User: How does a nanobody hold on to a site where greasy helical side chains sit beside loops bearing charged and polar groups? It has to cover the former without burying the latter unpartnered. The target is a RES domain-containing protein from Balneolaceae, possibly just one domain of it.

Target sequence: MEVFRITKSSYSRDLNGEGARRHGGRWNAVGTPMLYTSEHESLAALEVLAHISLASAPDDLALVAIHIPNPGKPRIIRPEQLPDHWRSYPASDELAEMGTQWIQSQDSLLLKVPSVLIPSEWNILINPGHPDFDTIDIREVRPFQFDDRLRN

Starting nanobody: QVQLQESGGGLVQPGGSLRLSCSASGSISNILFLGWYRQALGKQRELVANIAVDGNTNYIDSVKGRFTISRDNAKNMVYLQMNSLKPEDTAVYFCNALEVLNVRSLKFESYWGQGTQVTVSS

Predicted structure:
Amino acid sequence: MEVFRITKSSYSRDLNGEGARRHGGRWNAVGTPMLYTSEHESLAALEVLAHISLASAPDDLALVAIHIPNPGKPRIIRPEQLPDHWRSYPASDELAEMGTQWIQSQDSLLLKVPSVLIPSEWNILINPGHPDFDTIDIREVRPFQFDDRLRN
Amino acid sequence: QVQLQESGGGLVQPGGSLRLSCSASGSISNILFLGWYRQALGKQRELVANIAVDGNTNYIDSVKGRFTISRDNAKNMVYLQMNSLKPEDTAVYFCNALEVLNVRSLKFESYWGQGTQVTVSS
């Protein structure tokens, strides 16, 4: 199984979920490490696009392809299991609690969650504290840039 | 397809405020970006502000701290609150929606309103 993330080149080798631990995210409370990836490169690109300014987009982004040899049985959260406001801005603390409880449970290596951007598409959350985490590896790191047509 | 209609433009004195509204003909819940562009006479249309589907906002430097974009998905509305208006803000303001047509190929389509005139003059 391969999953994808886009991050700054200086962090492209870091799989420890430290950014999420420090800042929190939609699916994790501050203090809980979590590695955010997308099922497809194109979804990873959209996830970054929604969170950056195209007028000041970083020029030091990298695409990271991550290989998961033994994904096991991922836990799946479907849109029907989520509160009605799960896509609202700002992000609900309920989602961060759900993801944090999953991390703490050690239930699975992977959690599949719907994308707020494209709800029929999957983001893949990885538990850095799971016993099988050390089996994952980076298959590819390459430079990434957005198409200049998106700046206009 | 989404049809957009702007309102709230007009004549205002320097330092004044206006609130632009944009009504969408359909659901905006899945629109990747909603935004406001402006075109001054004899100039190219430029981005002013946009708001992503998850609520993240972006502004050009000349309007930061003065303009606020918001979206109301339940009402299918996009707003631009414009405070501390300056003569250089004079332009036709356009509402824009950017829809993802195909995620795998990153194919997008833009929809535009007809525009509303904002004039800042003493």

Model: The problem is to match shape and polarity at once, chiefly through the binder's three CDR loops. All structures and binding effects here are computed, so they would need experiments to confirm them. Numbering runs sequentially along each chain rather than following an antibody scheme. Each candidate is compared with the incumbent, the best design so far.

User: In the binder's CDR2, D54 lies against the target's H51 and hydrogen-bonds to it. Should I expect D54F to boost binding?

Model: No, expect a steep decline. The candidate has no reliable predicted pose. Phenylalanine probably cannot stand in for a small hydrogen-bonding carboxylate, and its ring needs more room. The starting design remains the incumbent.

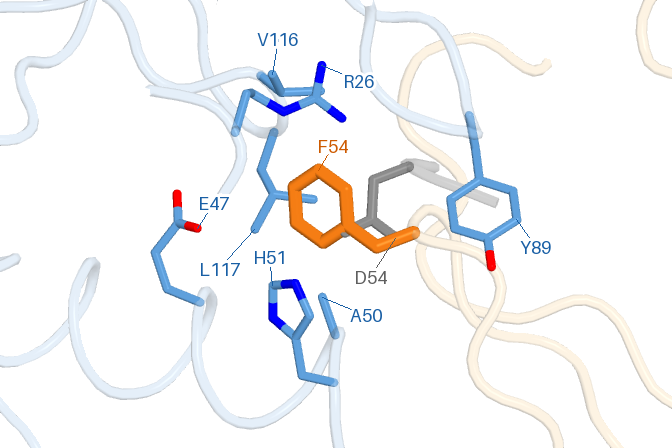
D54F near the target's R26, H51 and Y89, with the old side chain gray, the new one orange and target residues blue. Each close-up shows one of several predicted models, with close polar atoms joined by dashes; the text counts only contacts that most of the models share.

User: Say we put D54R at that same contact with H51. Gain, loss, or no real change?

Model: A large predicted loss, again without a dependable pose. Arginine is polar, but it is long and reverses the charge close to the target's R26. Together, these substitutions suggest a need for a compact acidic residue. D54 stays.

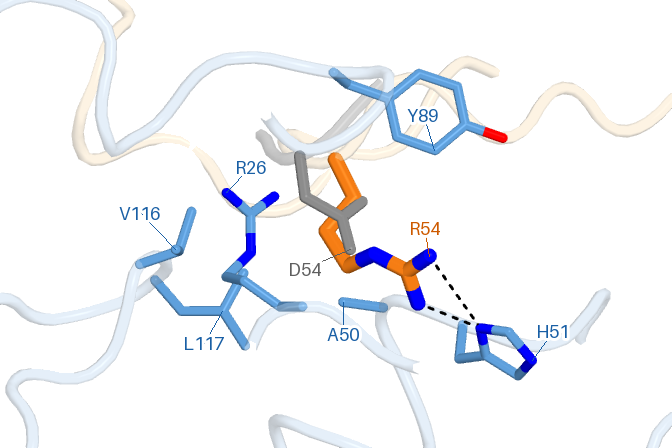
D54R beside the target's R26, H51 and Y89.

User: The binder's L106, in CDR3, rests against the target's S42 and L46. Is L106H predicted to be the better binder?

Model: No, it is predicted to be far worse, and no convincing complex emerges. A flat, polar imidazole is probably a poor replacement for leucine on this largely nonpolar helical surface. L106 is kept.

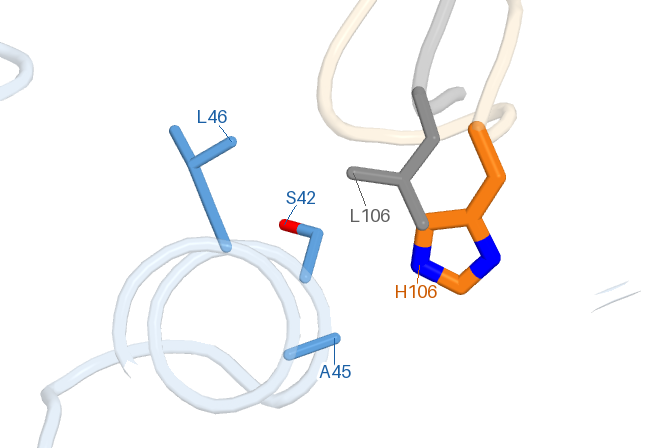
L106H with the target's S42, A45 and L46.

User: S29 in CDR1 makes a backbone hydrogen bond to the target's R87. After S29V, does the binder hold more or less tightly?

Model: More tightly, by the prediction. Yet V29 only grazes R87 and the hydrogen bond is gone, so its contacts don't explain the gain. A branched side chain might favor a different loop shape. S29V becomes the incumbent.

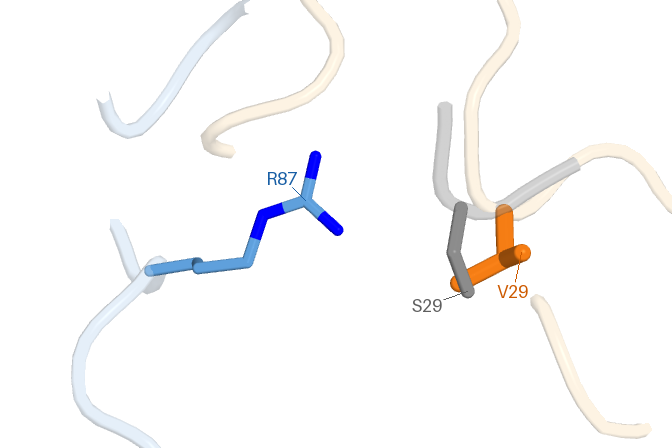
S29V next to the target's R87.

User: Take V29S/N56S/E109K. V29 brushes the target's R87, while N56 in CDR2 hydrogen-bonds to the backbone of target A50 and lies against H51 and Y89. E109 in CDR3 has no lasting contact. Does this candidate lose affinity?

Model: Yes, it is predicted to lose a great deal, and its placement is uncertain. It undoes the previous gain, shortens a contacting side chain and reverses a charge, so the blame cannot be apportioned. The incumbent stands.

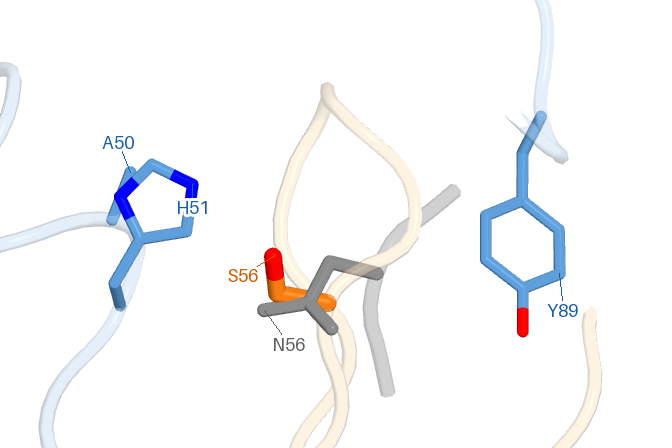
N56S, one of this candidate's substitutions, with the target's A50, H51 and Y89.

User: F108 in CDR3 covers the target's L46, L49 and L150. Is F108L bad news for binding?

Model: No, the prediction is about neutral. L108 keeps the contact with L150. Elsewhere, binder L32 settles on target L117 and binder V103 on target E121, while binder N56 leaves H51. These shifts may offset one another, and the aromatic ring seems dispensable. With no clear gain, the incumbent keeps F108.

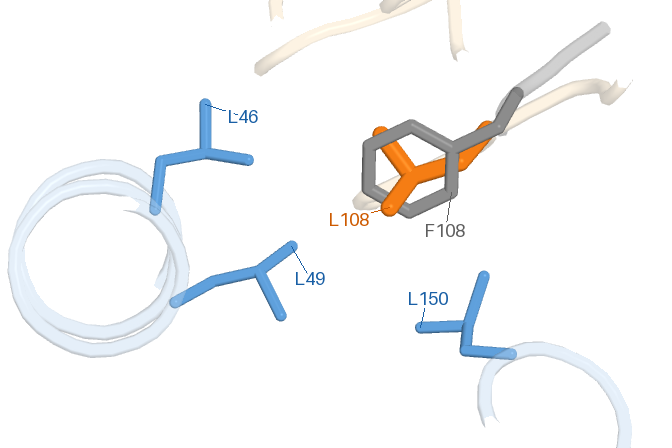
F108L among the target's L46, L49 and L150.

User: Should I expect F108K, over those same leucines, to boost binding?

Model: No, expect a sharp decline, with no trustworthy pose. Since leucine is tolerated, losing the ring is unlikely to be the cause. More likely, lysine brings a charge onto a greasy patch with the target's R149 nearby. It is not carried forward.

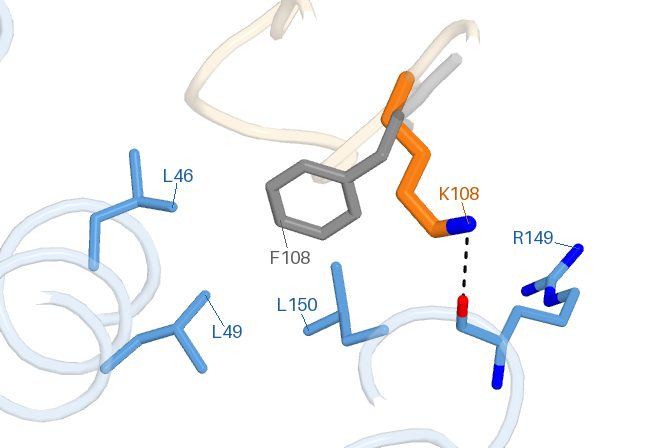
F108K with the target's L46, L49, R149 and L150.

User: Say we make L32P/D54N/V103I. In the incumbent, CDR1's L32 skims the target's L46, L49 and L117. D54 forms a salt bridge with target R26, shares a backbone hydrogen bond with Y89, and lies against Y89 and V116. CDR3's V103 bonds through its backbone to target S42 and contacts L46 and I118. Gain, loss, or no real change?

Model: A heavy predicted loss, with no settled binding mode. Asparagine cannot keep the salt bridge, which fits the earlier results at position 54. But proline could also distort CDR1, and isoleucine could crowd its neighbors. None is isolated, and none is retained.

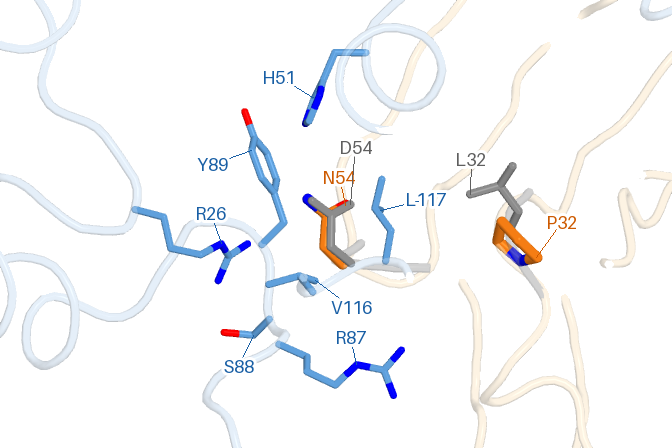
D54N and L32P, laid onto the earlier design's pose, near the target's R26, H51, Y89 and L117.

User: Back to the binder's N56, with its hydrogen bond to the target's A50 backbone and its contacts with H51 and Y89. Is N56F predicted to be the better binder?

Model: Yes, predicted better. F56 gives up the hydrogen bond but still lies against H51 and Y89. Its broad ring plausibly covers those aromatic side chains well enough to repay the loss. The incumbent is now S29V/N56F.

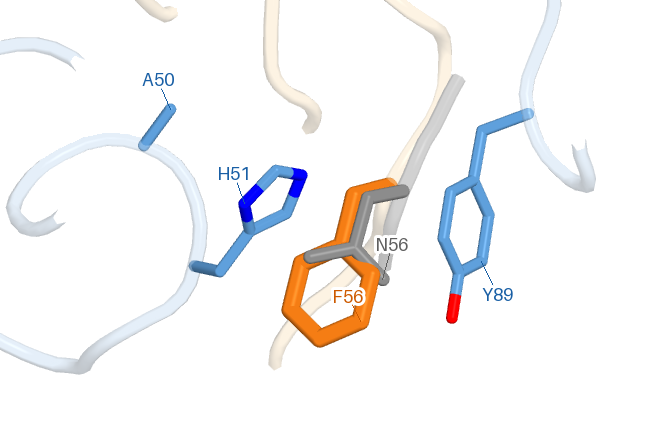
N56F with the target's A50, H51 and Y89.

User: S110 in CDR3 makes no persistent contact with the target. After S110L, is binding tighter or weaker?

Model: Weaker, according to the prediction. L110 makes only glancing contact with the target's R149, which doesn't explain the decline. Perhaps, among its present neighbors, the leucine adds bulk without finding a snug seat. The incumbent keeps S110.

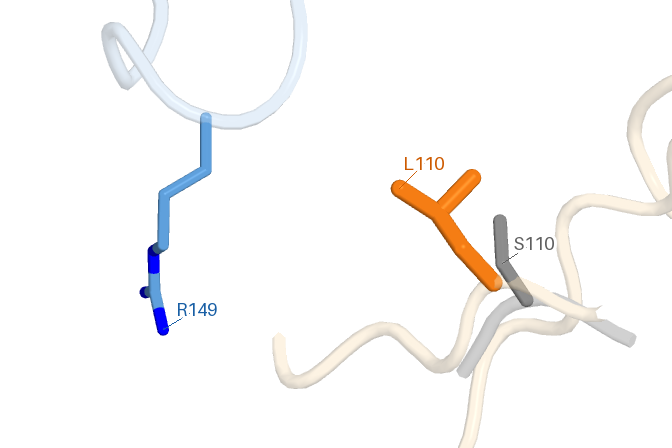
S110L near the target's R149.

User: Consider G55L/F56R/R104K. In CDR2, G55 grazes the target's Y89 and F56 contacts H51 and Y89. In CDR3, R104 lies against and hydrogen-bonds to target H40, and forms a salt bridge with E121. Does this candidate lose affinity?

Model: Yes, the predicted loss is large, and no credible pose is found. Replacing glycine may strain the loop, and arginine puts a charge where phenylalanine is favorable. Lysine keeps the charge at 104 but lacks arginine's flat hydrogen-bonding head. Any of these could matter, and the incumbent holds.

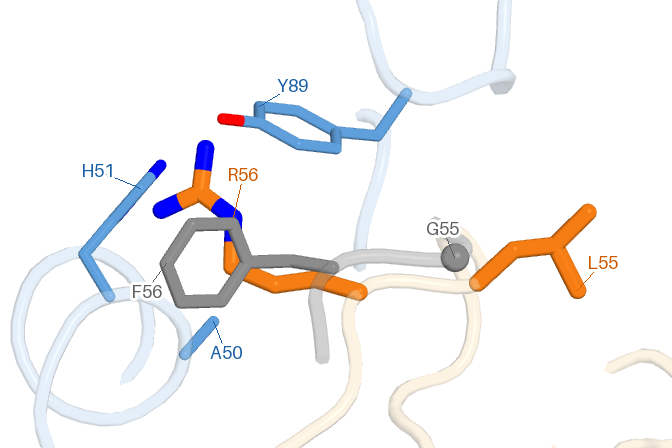
F56R and G55L with the target's A50, H51 and Y89.

User: N30 in CDR1 hydrogen-bonds to the target's R87, V53 in CDR2 rests on target L117, and F56 meets H51 and Y89. Is N30S/V53G/F56S bad news for binding?

Model: Yes, predicted binding suffers badly, and the complex cannot be placed with confidence. Each substitution shrinks a contacting side chain, so the interface probably loses too much surface, though their separate effects are unknown. All are discarded.

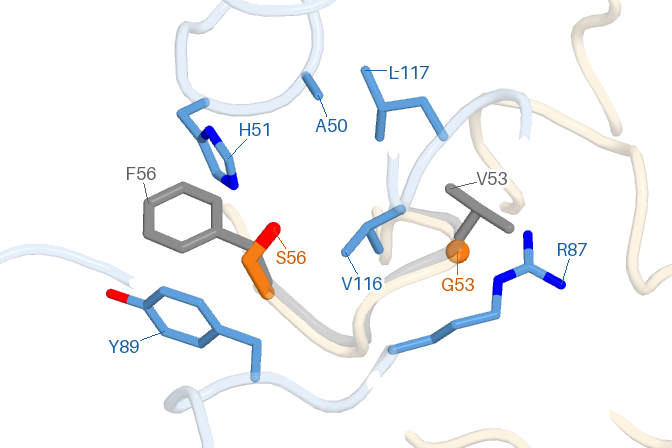
F56S and V53G, laid onto the earlier design's pose, near the target's H51, Y89 and L117.

User: F33 in CDR1 sits on the target's L49 and A50. Should I expect F33L to boost binding?

Model: No, expect little change. L33 holds on to L49 but not A50, while binder L32 gains contact with target L117 and binder D54 with H51. A smaller hydrophobe seems adequate, perhaps because its neighbors compensate. The incumbent keeps F33.

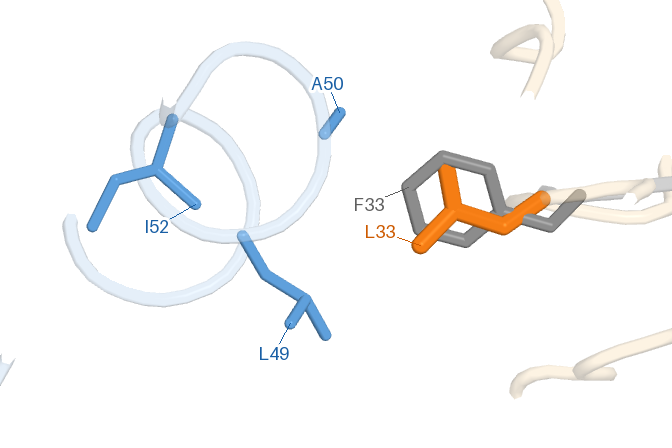
F33L with the target's L49, A50 and I52.

User: Say we make F33R/F56S/E99N. F33 covers the target's L49 and A50, F56 covers H51 and Y89, and E99 in CDR3 has no stable contact. Gain, loss, or no real change?

Model: A large predicted loss, with no reliable pose. A charge against L49 and a missing ring at 56 are both plausible causes, and E99N cannot be cleared. Every candidate with serine at 56 so far fares badly, but always alongside other substitutions. The incumbent is unchanged.

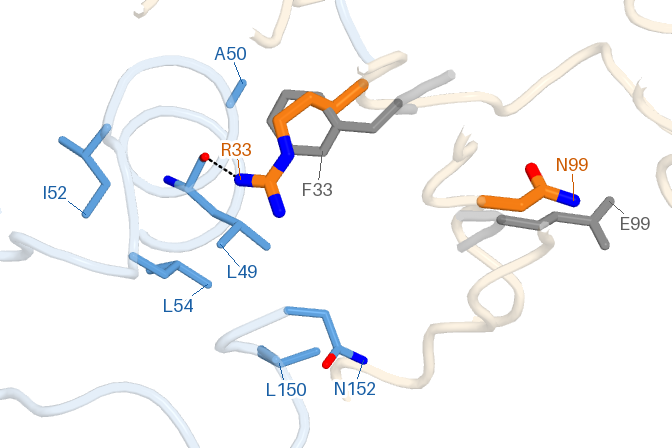
F33R and E99N near the target's L49, A50, I52 and L150.

User: What about F33L/F108L/S110L? F33 lies on the target's L49 and A50, F108 on L46, L49 and L150, and S110 makes no steady contact. Is this predicted to be the better binder?

Model: Yes, predicted better, although singly F33L and F108L look neutral and S110L looks harmful. L33 contacts both L49 and A50, L108 only skims the target's leucines and R149, and L110 now rests against R149. Binder L32 gains target L117, and binder L98 gains target L150. In exchange, binder N30 loses its hydrogen bond to R87, D54 its side-chain packing with Y89, and V103 its contact with L46.

Trimming both rings may let the surfaces resettle so that L110 and L98 fit. The credit belongs to the combination, which becomes the incumbent.

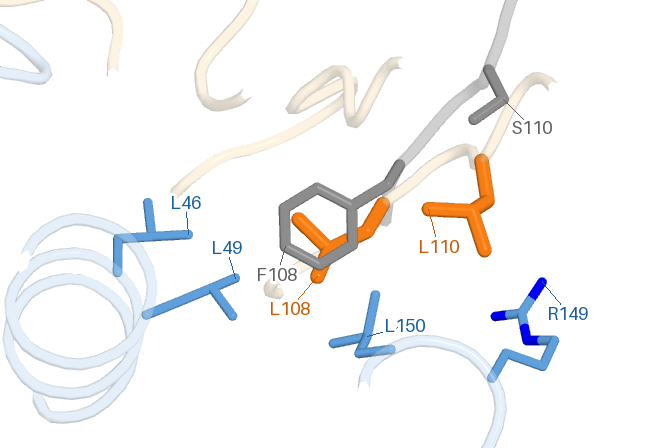
F108L and S110L with the target's L46, L49, R149 and L150.

User: Which design comes out best overall?

Model: The one carrying S29V/F33L/N56F/F108L/S110L. It is predicted to bind far better than the start, with a confidently modelled interface.

Final sequence: QVQLQESGGGLVQPGGSLRLSCSASGSIVNILLLGWYRQALGKQRELVANIAVDGFTNYIDSVKGRFTISRDNAKNMVYLQMNSLKPEDTAVYFCNALEVLNVRSLKLELYWGQGTQVTVSS

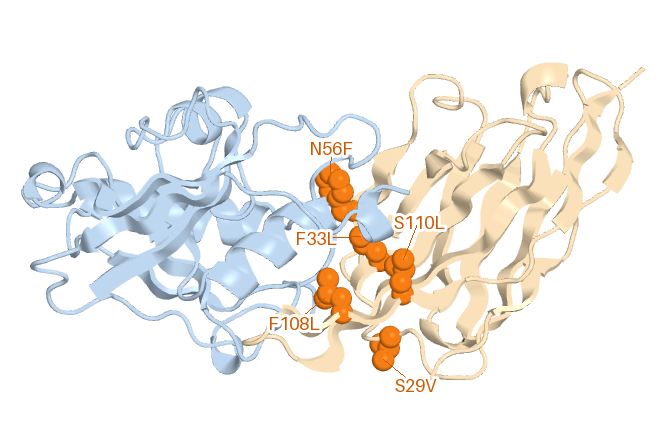
The whole final complex, with the target pale blue, the binder pale orange and side chains that differ from the start as orange spheres.

User: So what does this target want from a binder?

Model: The predictions favor nonpolar cover for the target's A45, L46, L49, A50, L117 and L150, supplied by binder L32, L33, V53, L98, V100 and L106. Leucine suffices at binder positions 33 and 108, and in their company L110 can lie along target R149. Valine is favored at 29, for reasons the contacts leave open.

Around that patch, they favor aspartate at binder position 54, paired with target R26 and H51, and an aromatic ring at 56 against H51 and Y89. Binder V103 bonds through its backbone to target S42, and R104 engages H40 and E121, though neither is varied alone.

They argue against bulk or positive charge at 54, histidine at 106, lysine at 108, and shrinking several contacting side chains at once. They also caution against judging a hydrophobic substitution in isolation, since its value here can depend on its neighbors.